# Fitting a nanobody to the strands and loops of uS17

The site on small ribosomal subunit protein uS17 from *Desulfosudis oleivorans* poses a mixed chemical problem. Small hydrophobic side chains lie among aspartates and lysines, and the loops between strands expose backbone groups. A binder has to cover the nonpolar patches while replacing the water it strips from the polar ones.

Target sequence: MKTRGLKRQFEGTVVSDKMDKTVIVAVERLVKHQEYKKYVRRTAKFAAHDEQNQCAVGDKVIITESRPLSRTKHWRVVNVVEKAV

Starting nanobody (VHH, 121 residues): EVQLVESGGGLVQAGGSLRLSCAASGRTFGILNMGWFRQAPGKERTFVARINFRKGIIYYADSVKGRFTISRDNAKNTVYLQMNSLKPEDTAIYYCAAIAALEEYEFEEYWGQGTQVTVSS

In silico complex, binder last:
């Protein structure tokens, strides 16, 4: 049996707000390439719960890993760090 | 290709009112948000108000809440900012801005040229 004890948080940009109470957040990370000592950009998209429908495309948000809110949604919006237009 | 044109700025006495308009043209079908920012002399541009087109959610900066009202006329692709109870600290260039979809997970920001609002005491 596997136990989940850690919650991860990411800062990302909302790239879709089409769904009710759900946003798609793009998270970019700079990952240091060990061989060349250069940073490489990596992007992942996450479906995150937005209970208040407060997010809009372009917003910078923090999402946190959470217990399953649905079969496919394991993230939720913690706050909006920077509002876009 | 979205173009934004602000109007309605001017000189007004403290306590007065102004209504700003922002008309969007071009590929307006993809607009997701429109809003207002302002820049006072010597300061950074700051958020004023936003309306989300899909969900209808409106946000105001705390400094303008209760005094300013953002509204939208869908038929004309126009957003308005009704500014009441104006104060000298509201003096700034007001910029209209929009977020428009390019593709499923891509968007672009568009900015107007700005309109000056001056509030005298």
């Amino acid at each position: 049996m596997k136990t989940r004890g850690l919650k991860r948080q990411f800062e990302g940009t909302v790239v879709s707000d089409k769904m009710d109470k759900t946003v798609i957040v793009a998270v970019e990370r700079l990952v240091k390439h060990q061989e060349y000592k250069k940073y490489v950009r990596r992007t992942a998209k996450f479906a995150a719960h937005d209970e208040q429908n407060q997010c809009a495309v372009g917003d910078k948000v923090i999402i946190t890993e959470s217990r399953p809110l649905s079969r496919t949604k394991h993230w939720r919006v913690v706050n909006v760090v920077e509002k876009a237009v | 290709e979205v173009q934004l044109v602000e109007s309605g700025g001017g000189l007004v006495q403290a306590g007065g009112s102004l209504r700003l308009s922002c008309a969007a043209s071009g590929r307006t079908f993809g607009i997701l948000n429109m809003g207002w920012f302002r820049q006072a002399p010597g300061k950074e541009r700051t958020f004023v108000a936003r309306i989300n087109f899909r969900k209808g959610i409106i946000y105001y900066a705390d400094s303008v809440k209760g005094r300013f009202t953002i509204s939208r006329d869908n038929a004309k692709n126009t957003v308005y900012l009704q500014m009441n109870s104006l104060k000298p600290e509201d003096t700034a260039i007001y910029y209209c801005a929009a977020i428009a979809a390019l593709e499923e997970y891509e968007f672009e920001e568009y900015w107007g040229q700005g309109t000056q609002v001056t509030v005298s005491s």

All structures and binding effects here are model predictions, not experimental findings. Residues are numbered sequentially along each chain, without an antibody numbering scheme. Each mutant is made from the working design, the best binder so far, and compared with it.

## 1. N52R

For the binder carrying N52R in CDR2, predicted association is favored over the starting design. The asparagine makes a hydrogen bond to target D17. Arginine turns this into a salt bridge, packs against target D17 and A56, and reaches the backbone of target C55. Its charge and length probably both suit this acidic spot.

Nearby, binder K55 trades its bonds to target N53 and the D17 backbone for a salt bridge with target D20. N52R is carried forward.

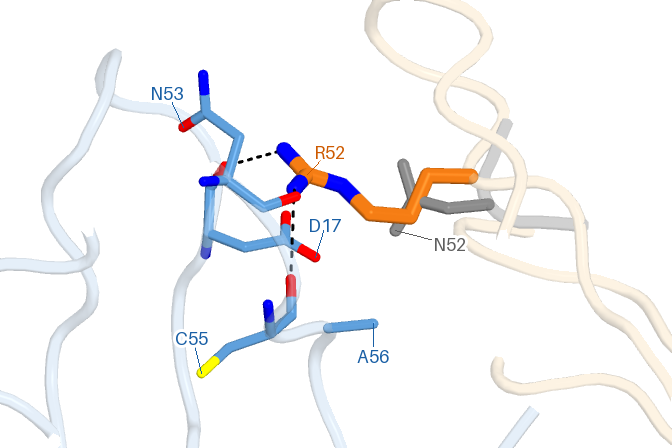
N52R, with the old side chain in gray, the new one in orange, and target D17, N53, C55 and A56 in blue. The close-ups each come from a single predicted structure, whose polar contacts are dashed; the description keeps to bonds found in a majority of the models.

## 2. N33F

Predicted affinity for the N33F variant goes down sharply. In CDR1, N33 hydrogen-bonds to the backbone of target V57 and V85 and rests against V85. The mutant cannot be placed reliably on the target, so its contacts are unknown. A phenyl ring cannot make those bonds and may be too bulky here. N33 stays.

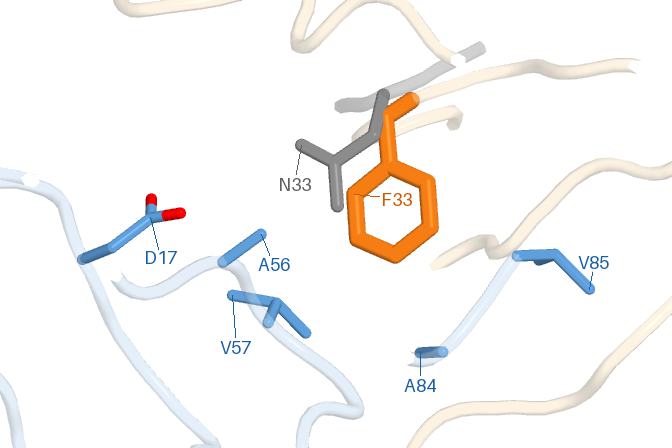
N33F with target D17, A56, V57, A84 and V85.

## 3. Y59Q

Next is Y59Q in CDR2, which is predicted to help binding. The tyrosine lies against target K83, whereas glutamine hydrogen-bonds to the backbone of target Q54. Binder K55 also regains its bonds to target N53 and the D17 backbone while releasing D20, and binder R52 loses its packing on target D17.

A flexible amide seems to fit this polar loop region better than a ring does, though the rearranged neighbors may contribute. Y59Q joins N52R in the working design.

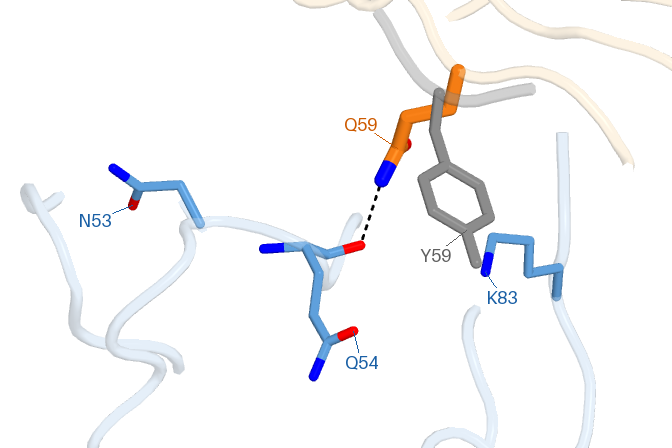
Y59Q with target N53, Q54 and K83.

## 4. K55G

The computed change in binding for K55G is a decrease. This CDR2 lysine donates hydrogen bonds to target N53 and the backbone of target D17 and M19, bridging two loops. Glycine makes no lasting contact. Other contacts shift in both directions, but the gains apparently do not replace that bridge. K55 is kept.

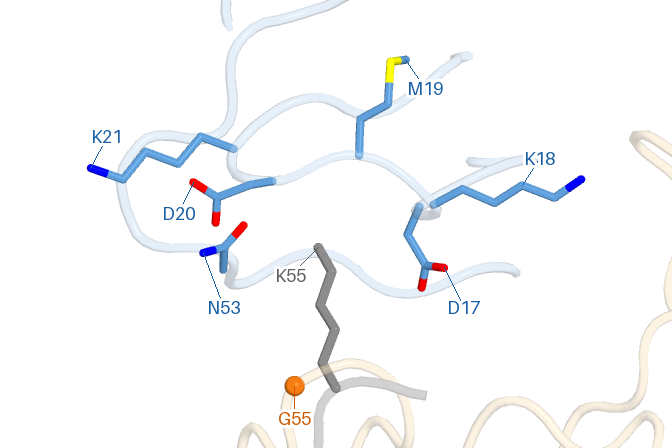
K55G beside target D17 through K21 and N53.

## 5. R54V

With R54V in CDR2, modelled association is on par with the working design. The arginine forms a salt bridge with target D17 and leans on target K18, and valine keeps neither contact. The bridge may be dispensable because binder R52 already pairs with the same aspartate. The mutation is not adopted.

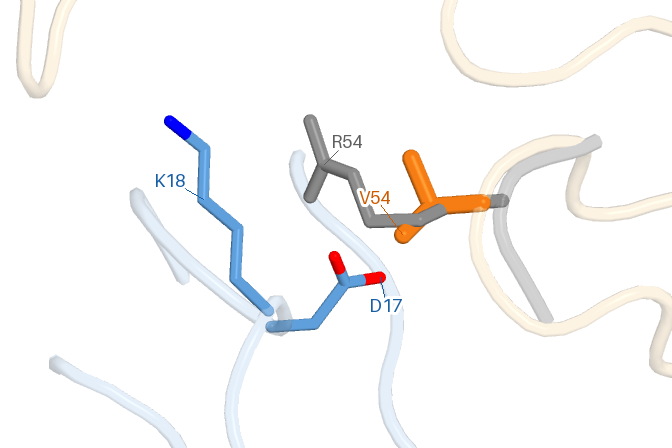
R54V with target D17 and K18.

## 6. K55D

Expected affinity for the K55D variant goes down. Aspartate loses the lysine's bonds to target D17, M19 and N53 and finds no stable partner. Binder R52 also lets go of target A56 and the N53 backbone.

A carboxylate is a poor match for backbone carbonyls and nearby aspartates. Since glycine also does worse, however, the missing lysine may explain the result without any charge repulsion. K55 stays.

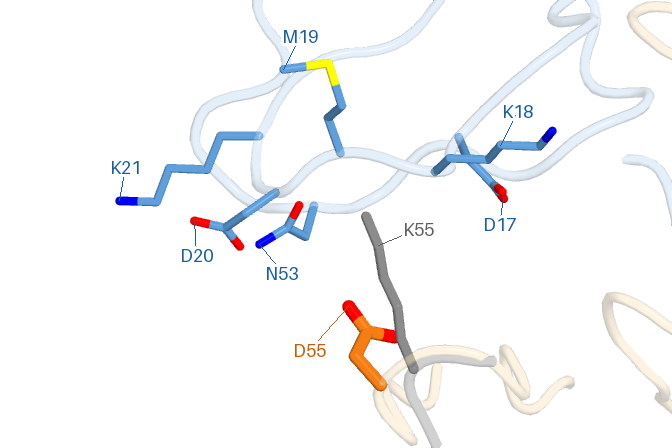
K55D beside target D17 through K21 and N53.

## 7. N33L and A98M

Taken together, N33L in CDR1 and A98M in CDR3 are predicted to hurt binding. Leucine gives up the asparagine's backbone bond and packing at target V85 and only grazes target A56 and V57. Binder A98 brushes target V85, while methionine holds no steady contact. Binder R50 also loses contacts with target A84 and V85.

A looser hold on the end of the target chain is a plausible cause, but the cost cannot be assigned to either mutation. Both are dropped.

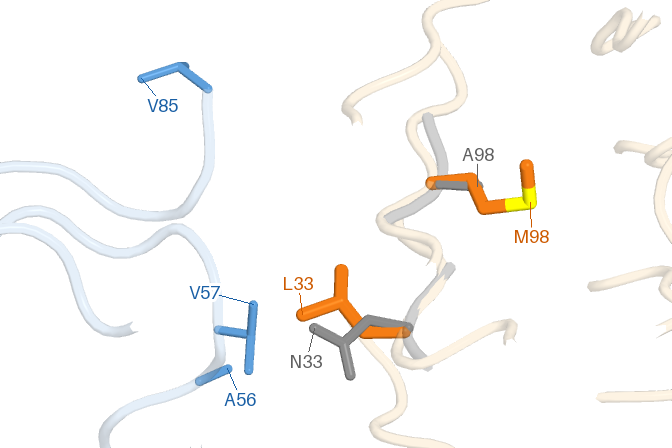
N33L and A98M with target A56, V57 and V85.

## 8. I99Y and F107I

For the CDR3 pair I99Y and F107I, the predicted change in binding is a large decrease. Binder I99 sits against target V57 and V85, and binder F107 covers target T13, V57 and G58. No trustworthy bound arrangement emerges for the mutant. Crowding by tyrosine or loss of the flat ring at 107 could disturb this largely nonpolar patch, but neither is tested alone. The working design is unchanged.

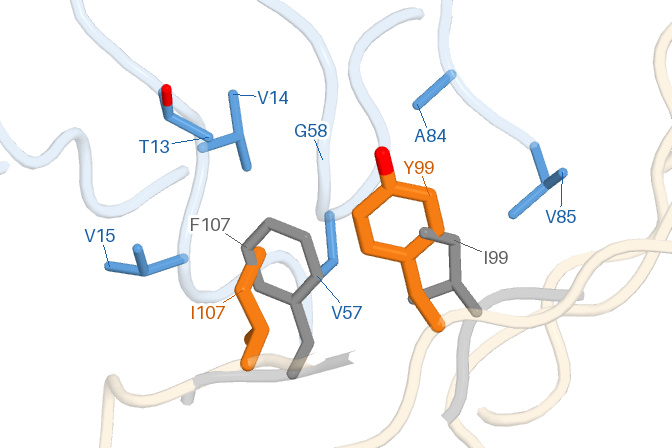
I99Y and F107I with target T13 through V15, V57, G58, A84 and V85.

## 9. E109L

The binder carrying E109L in CDR3 is predicted to associate about as well as the working design. Glutamate only skims target A84, and leucine skims A84 and V85. Backbone bonds from binder N33 and R50 to these target residues reshuffle. Replacing the acid with a hydrophobic group seems to offer little, and E109L is set aside.

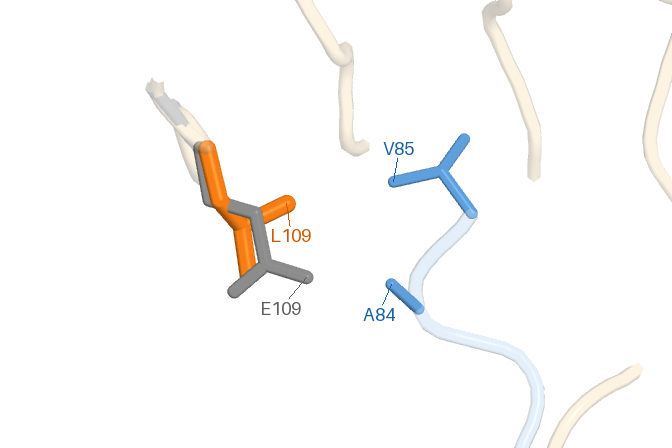
E109L with target A84 and V85.

## 10. K55Y

Predicted affinity for the K55Y variant falls steeply. Tyrosine does find contacts, bonding to the backbone of target K18 and lying against target M19 and D20. It nevertheless loses the lysine's charge and its bonds to target D17, M19 and N53, as glycine and aspartate do. That shared loss likely matters, though the contacts do not explain why tyrosine costs more. K55 is retained.

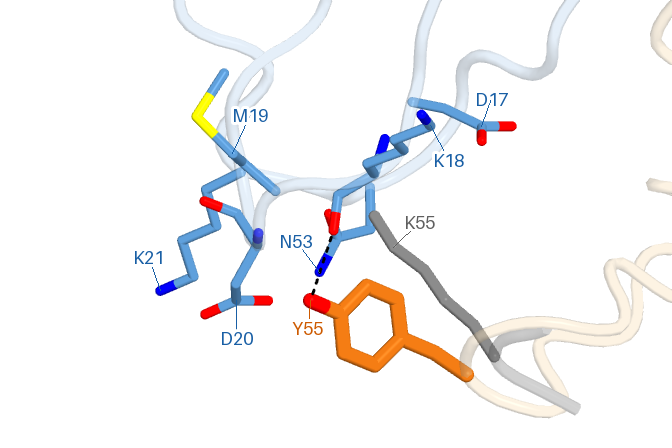
K55Y beside target D17 through K21 and N53.

## 11. F107W and E109R

Now consider F107W with E109R, a CDR3 pair that helps modelled binding. Tryptophan covers target T13, V57 and G58 as phenylalanine does, but with a broader ring. Arginine turns a glancing contact into a hydrogen bond to the backbone of target A84 and packing on V85. Binder F47 and I99 gain packing on this same tail, while binder Y105 loses target I24.

Given E109L, removing the negative charge alone is probably not enough. The gain could come from the arginine, the larger ring or both, and both enter the working design.

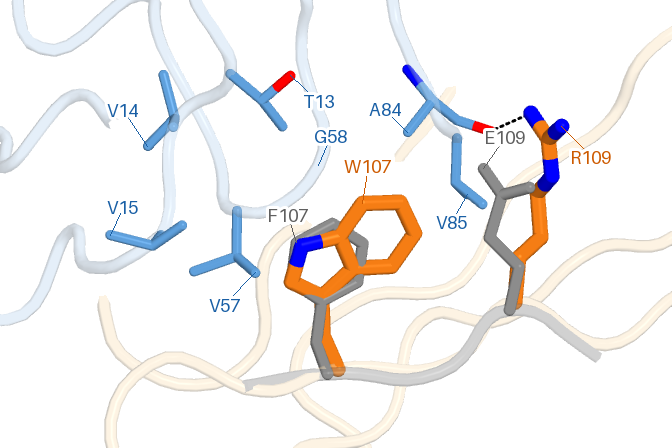
F107W and E109R with target T13 through V15, V57, G58, A84 and V85.

## 12. E106V

The computed change in binding for E106V is essentially none. This CDR3 position lies between two binder residues that touch the target, Y105 and W107, yet neither glutamate nor valine makes a lasting contact. E106 stays.

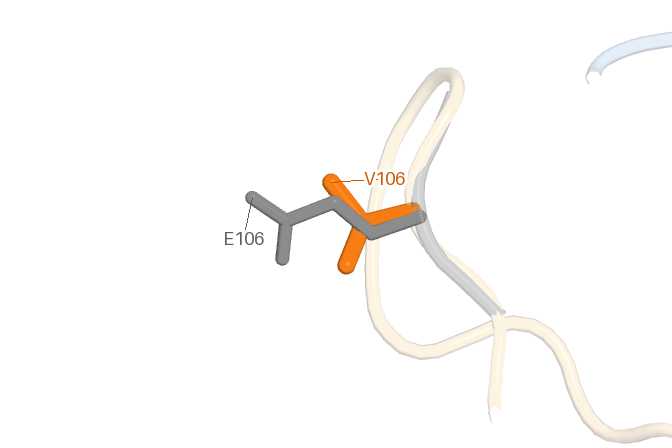
E106V, with no target residue close enough to draw.

## 13. G35F

With G35F in CDR1, predicted association is strongly disfavored relative to the working design. Glycine lies just within reach of target V85. Phenylalanine packs against target A84, but binder N33 and F47 lose their packing on target V85, and binder R50 loses its packing on target K83. The ring probably takes up room that the target's tail needs. G35 is kept.

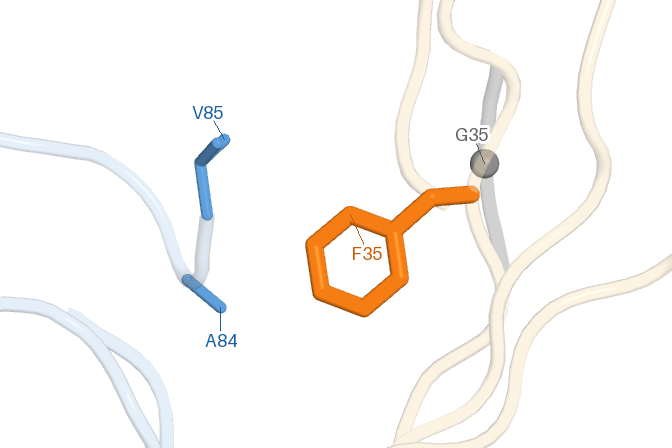
G35F with target A84 and V85.

## 14. R50D and R54H

Expected affinity for the CDR2 variant with R50D and R54H drops sharply. Binder R50 forms a salt bridge with target D59, bonds to the backbone of target Q54 and V85, and packs against K83 and V85. Aspartate pairs with target K83 instead and still touches V85, but loses the rest. Histidine at 54 scarcely reaches target D17 and K18, and the salt bridges from binder positions 52 and 54 to D17 both disappear.

The tolerance of R54V points toward R50D as the larger cause, although this pair cannot establish that. Neither is kept.

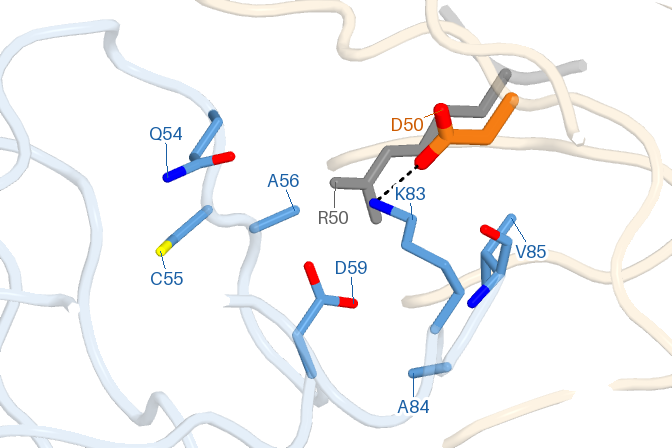
R50D with target Q54 through A56, D59 and K83 through V85.

## 15. R50M

Turning to R50M, this mutation is predicted to hurt binding badly. Methionine preserves packing on target V85, but not the salt bridge to target D59 or the backbone bonds. A new hydrogen bond from binder Q59 to target K83 apparently cannot compensate. This single change suggests that position 50 needs arginine's charged, hydrogen-bonding tip as well as a long side chain. R50 stays.

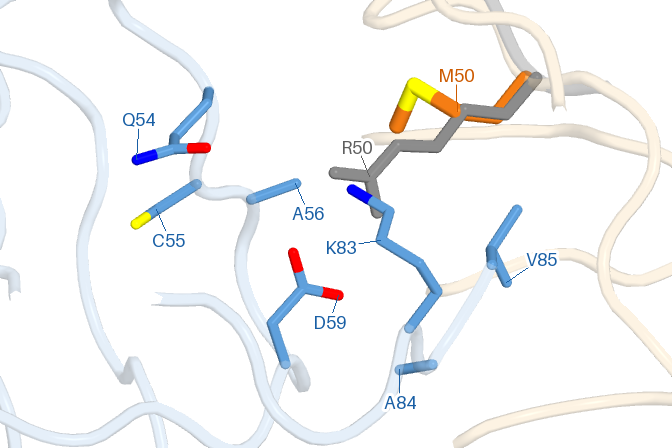
R50M with target Q54 through A56, D59 and K83 through V85.

## 16. G30N

For G30N, there is no appreciable change in predicted binding. Neither glycine nor asparagine at this CDR1 position engages the target steadily, so the added amide presumably has no partner there. It is not adopted.

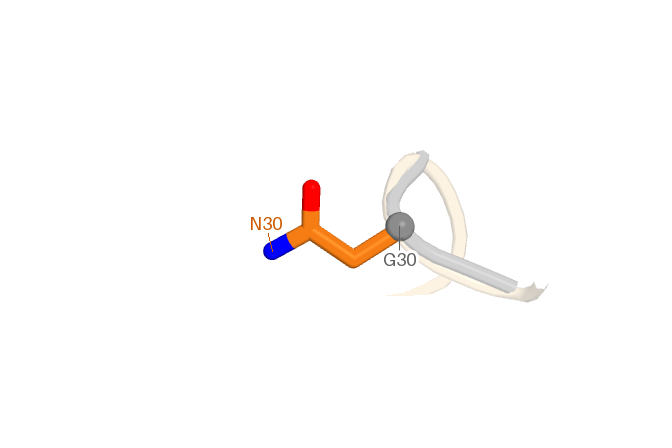
G30N, with no target residue near enough to show.

## 17. I31L

For the binder carrying I31L in CDR1, computed association is level with the working design. Neither isomer holds a contact with the target. Binder Y105 regains packing on target I24, with no evident benefit. I31 stays.

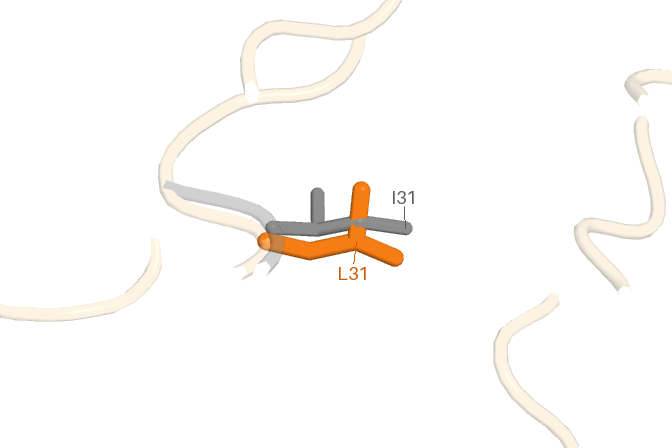
I31L, with no target residue within drawing range.

## The final design and what the target favors

The best design carries N52R, Y59Q, F107W and E109R. Its predicted binding is far better than that of the starting nanobody, and its interface is modelled with moderate confidence.

Final sequence: EVQLVESGGGLVQAGGSLRLSCAASGRTFGILNMGWFRQAPGKERTFVARIRFRKGIIQYADSVKGRFTISRDNAKNTVYLQMNSLKPEDTAIYYCAAIAALEEYEWERYWGQGTQVTVSS

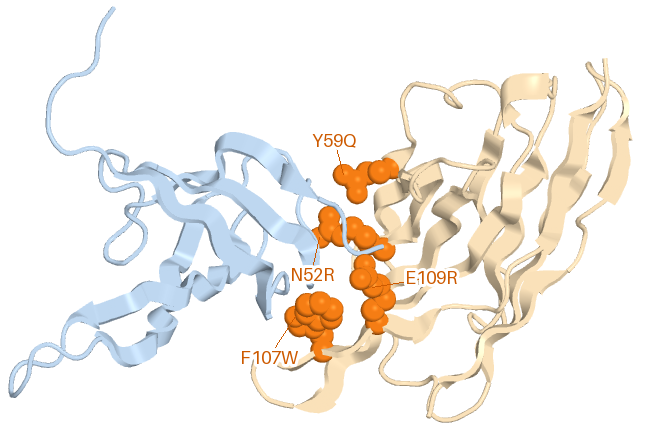
The final complex, with the target in pale blue, the binder in pale orange, and side chains that differ from the start as orange spheres.

In CDR2, the predictions favor long hydrogen-bond donors, most of them positively charged. Binder R50 pairs with target D59 and binder R52 with target D17, and both also reach the target backbone. Binder K55 links two target loops, and the neutral Q59 adds a backbone bond. Not every salt bridge counts equally, since binder R54 can give way to valine at little predicted cost.

Around target V57, G58 and the A84–V85 tail, the favored design offers close nonpolar packing edged with polar groups. It keeps isoleucine at binder position 99 and an aromatic ring at 107, a small amide at 33, and glycine at 35 to leave room. W107 and R109 are supported only as a pair. Binder F37, F47 and Y105 also pack against the target, but are untested.

The predictions argue against removing or reversing the charge at binder positions 50 and 55, putting bulky rings at 33 or 35, and combining I99Y with F107I. The substitutions tried at 30, 31 and 106, which lack steady target contact, bring no predicted gain.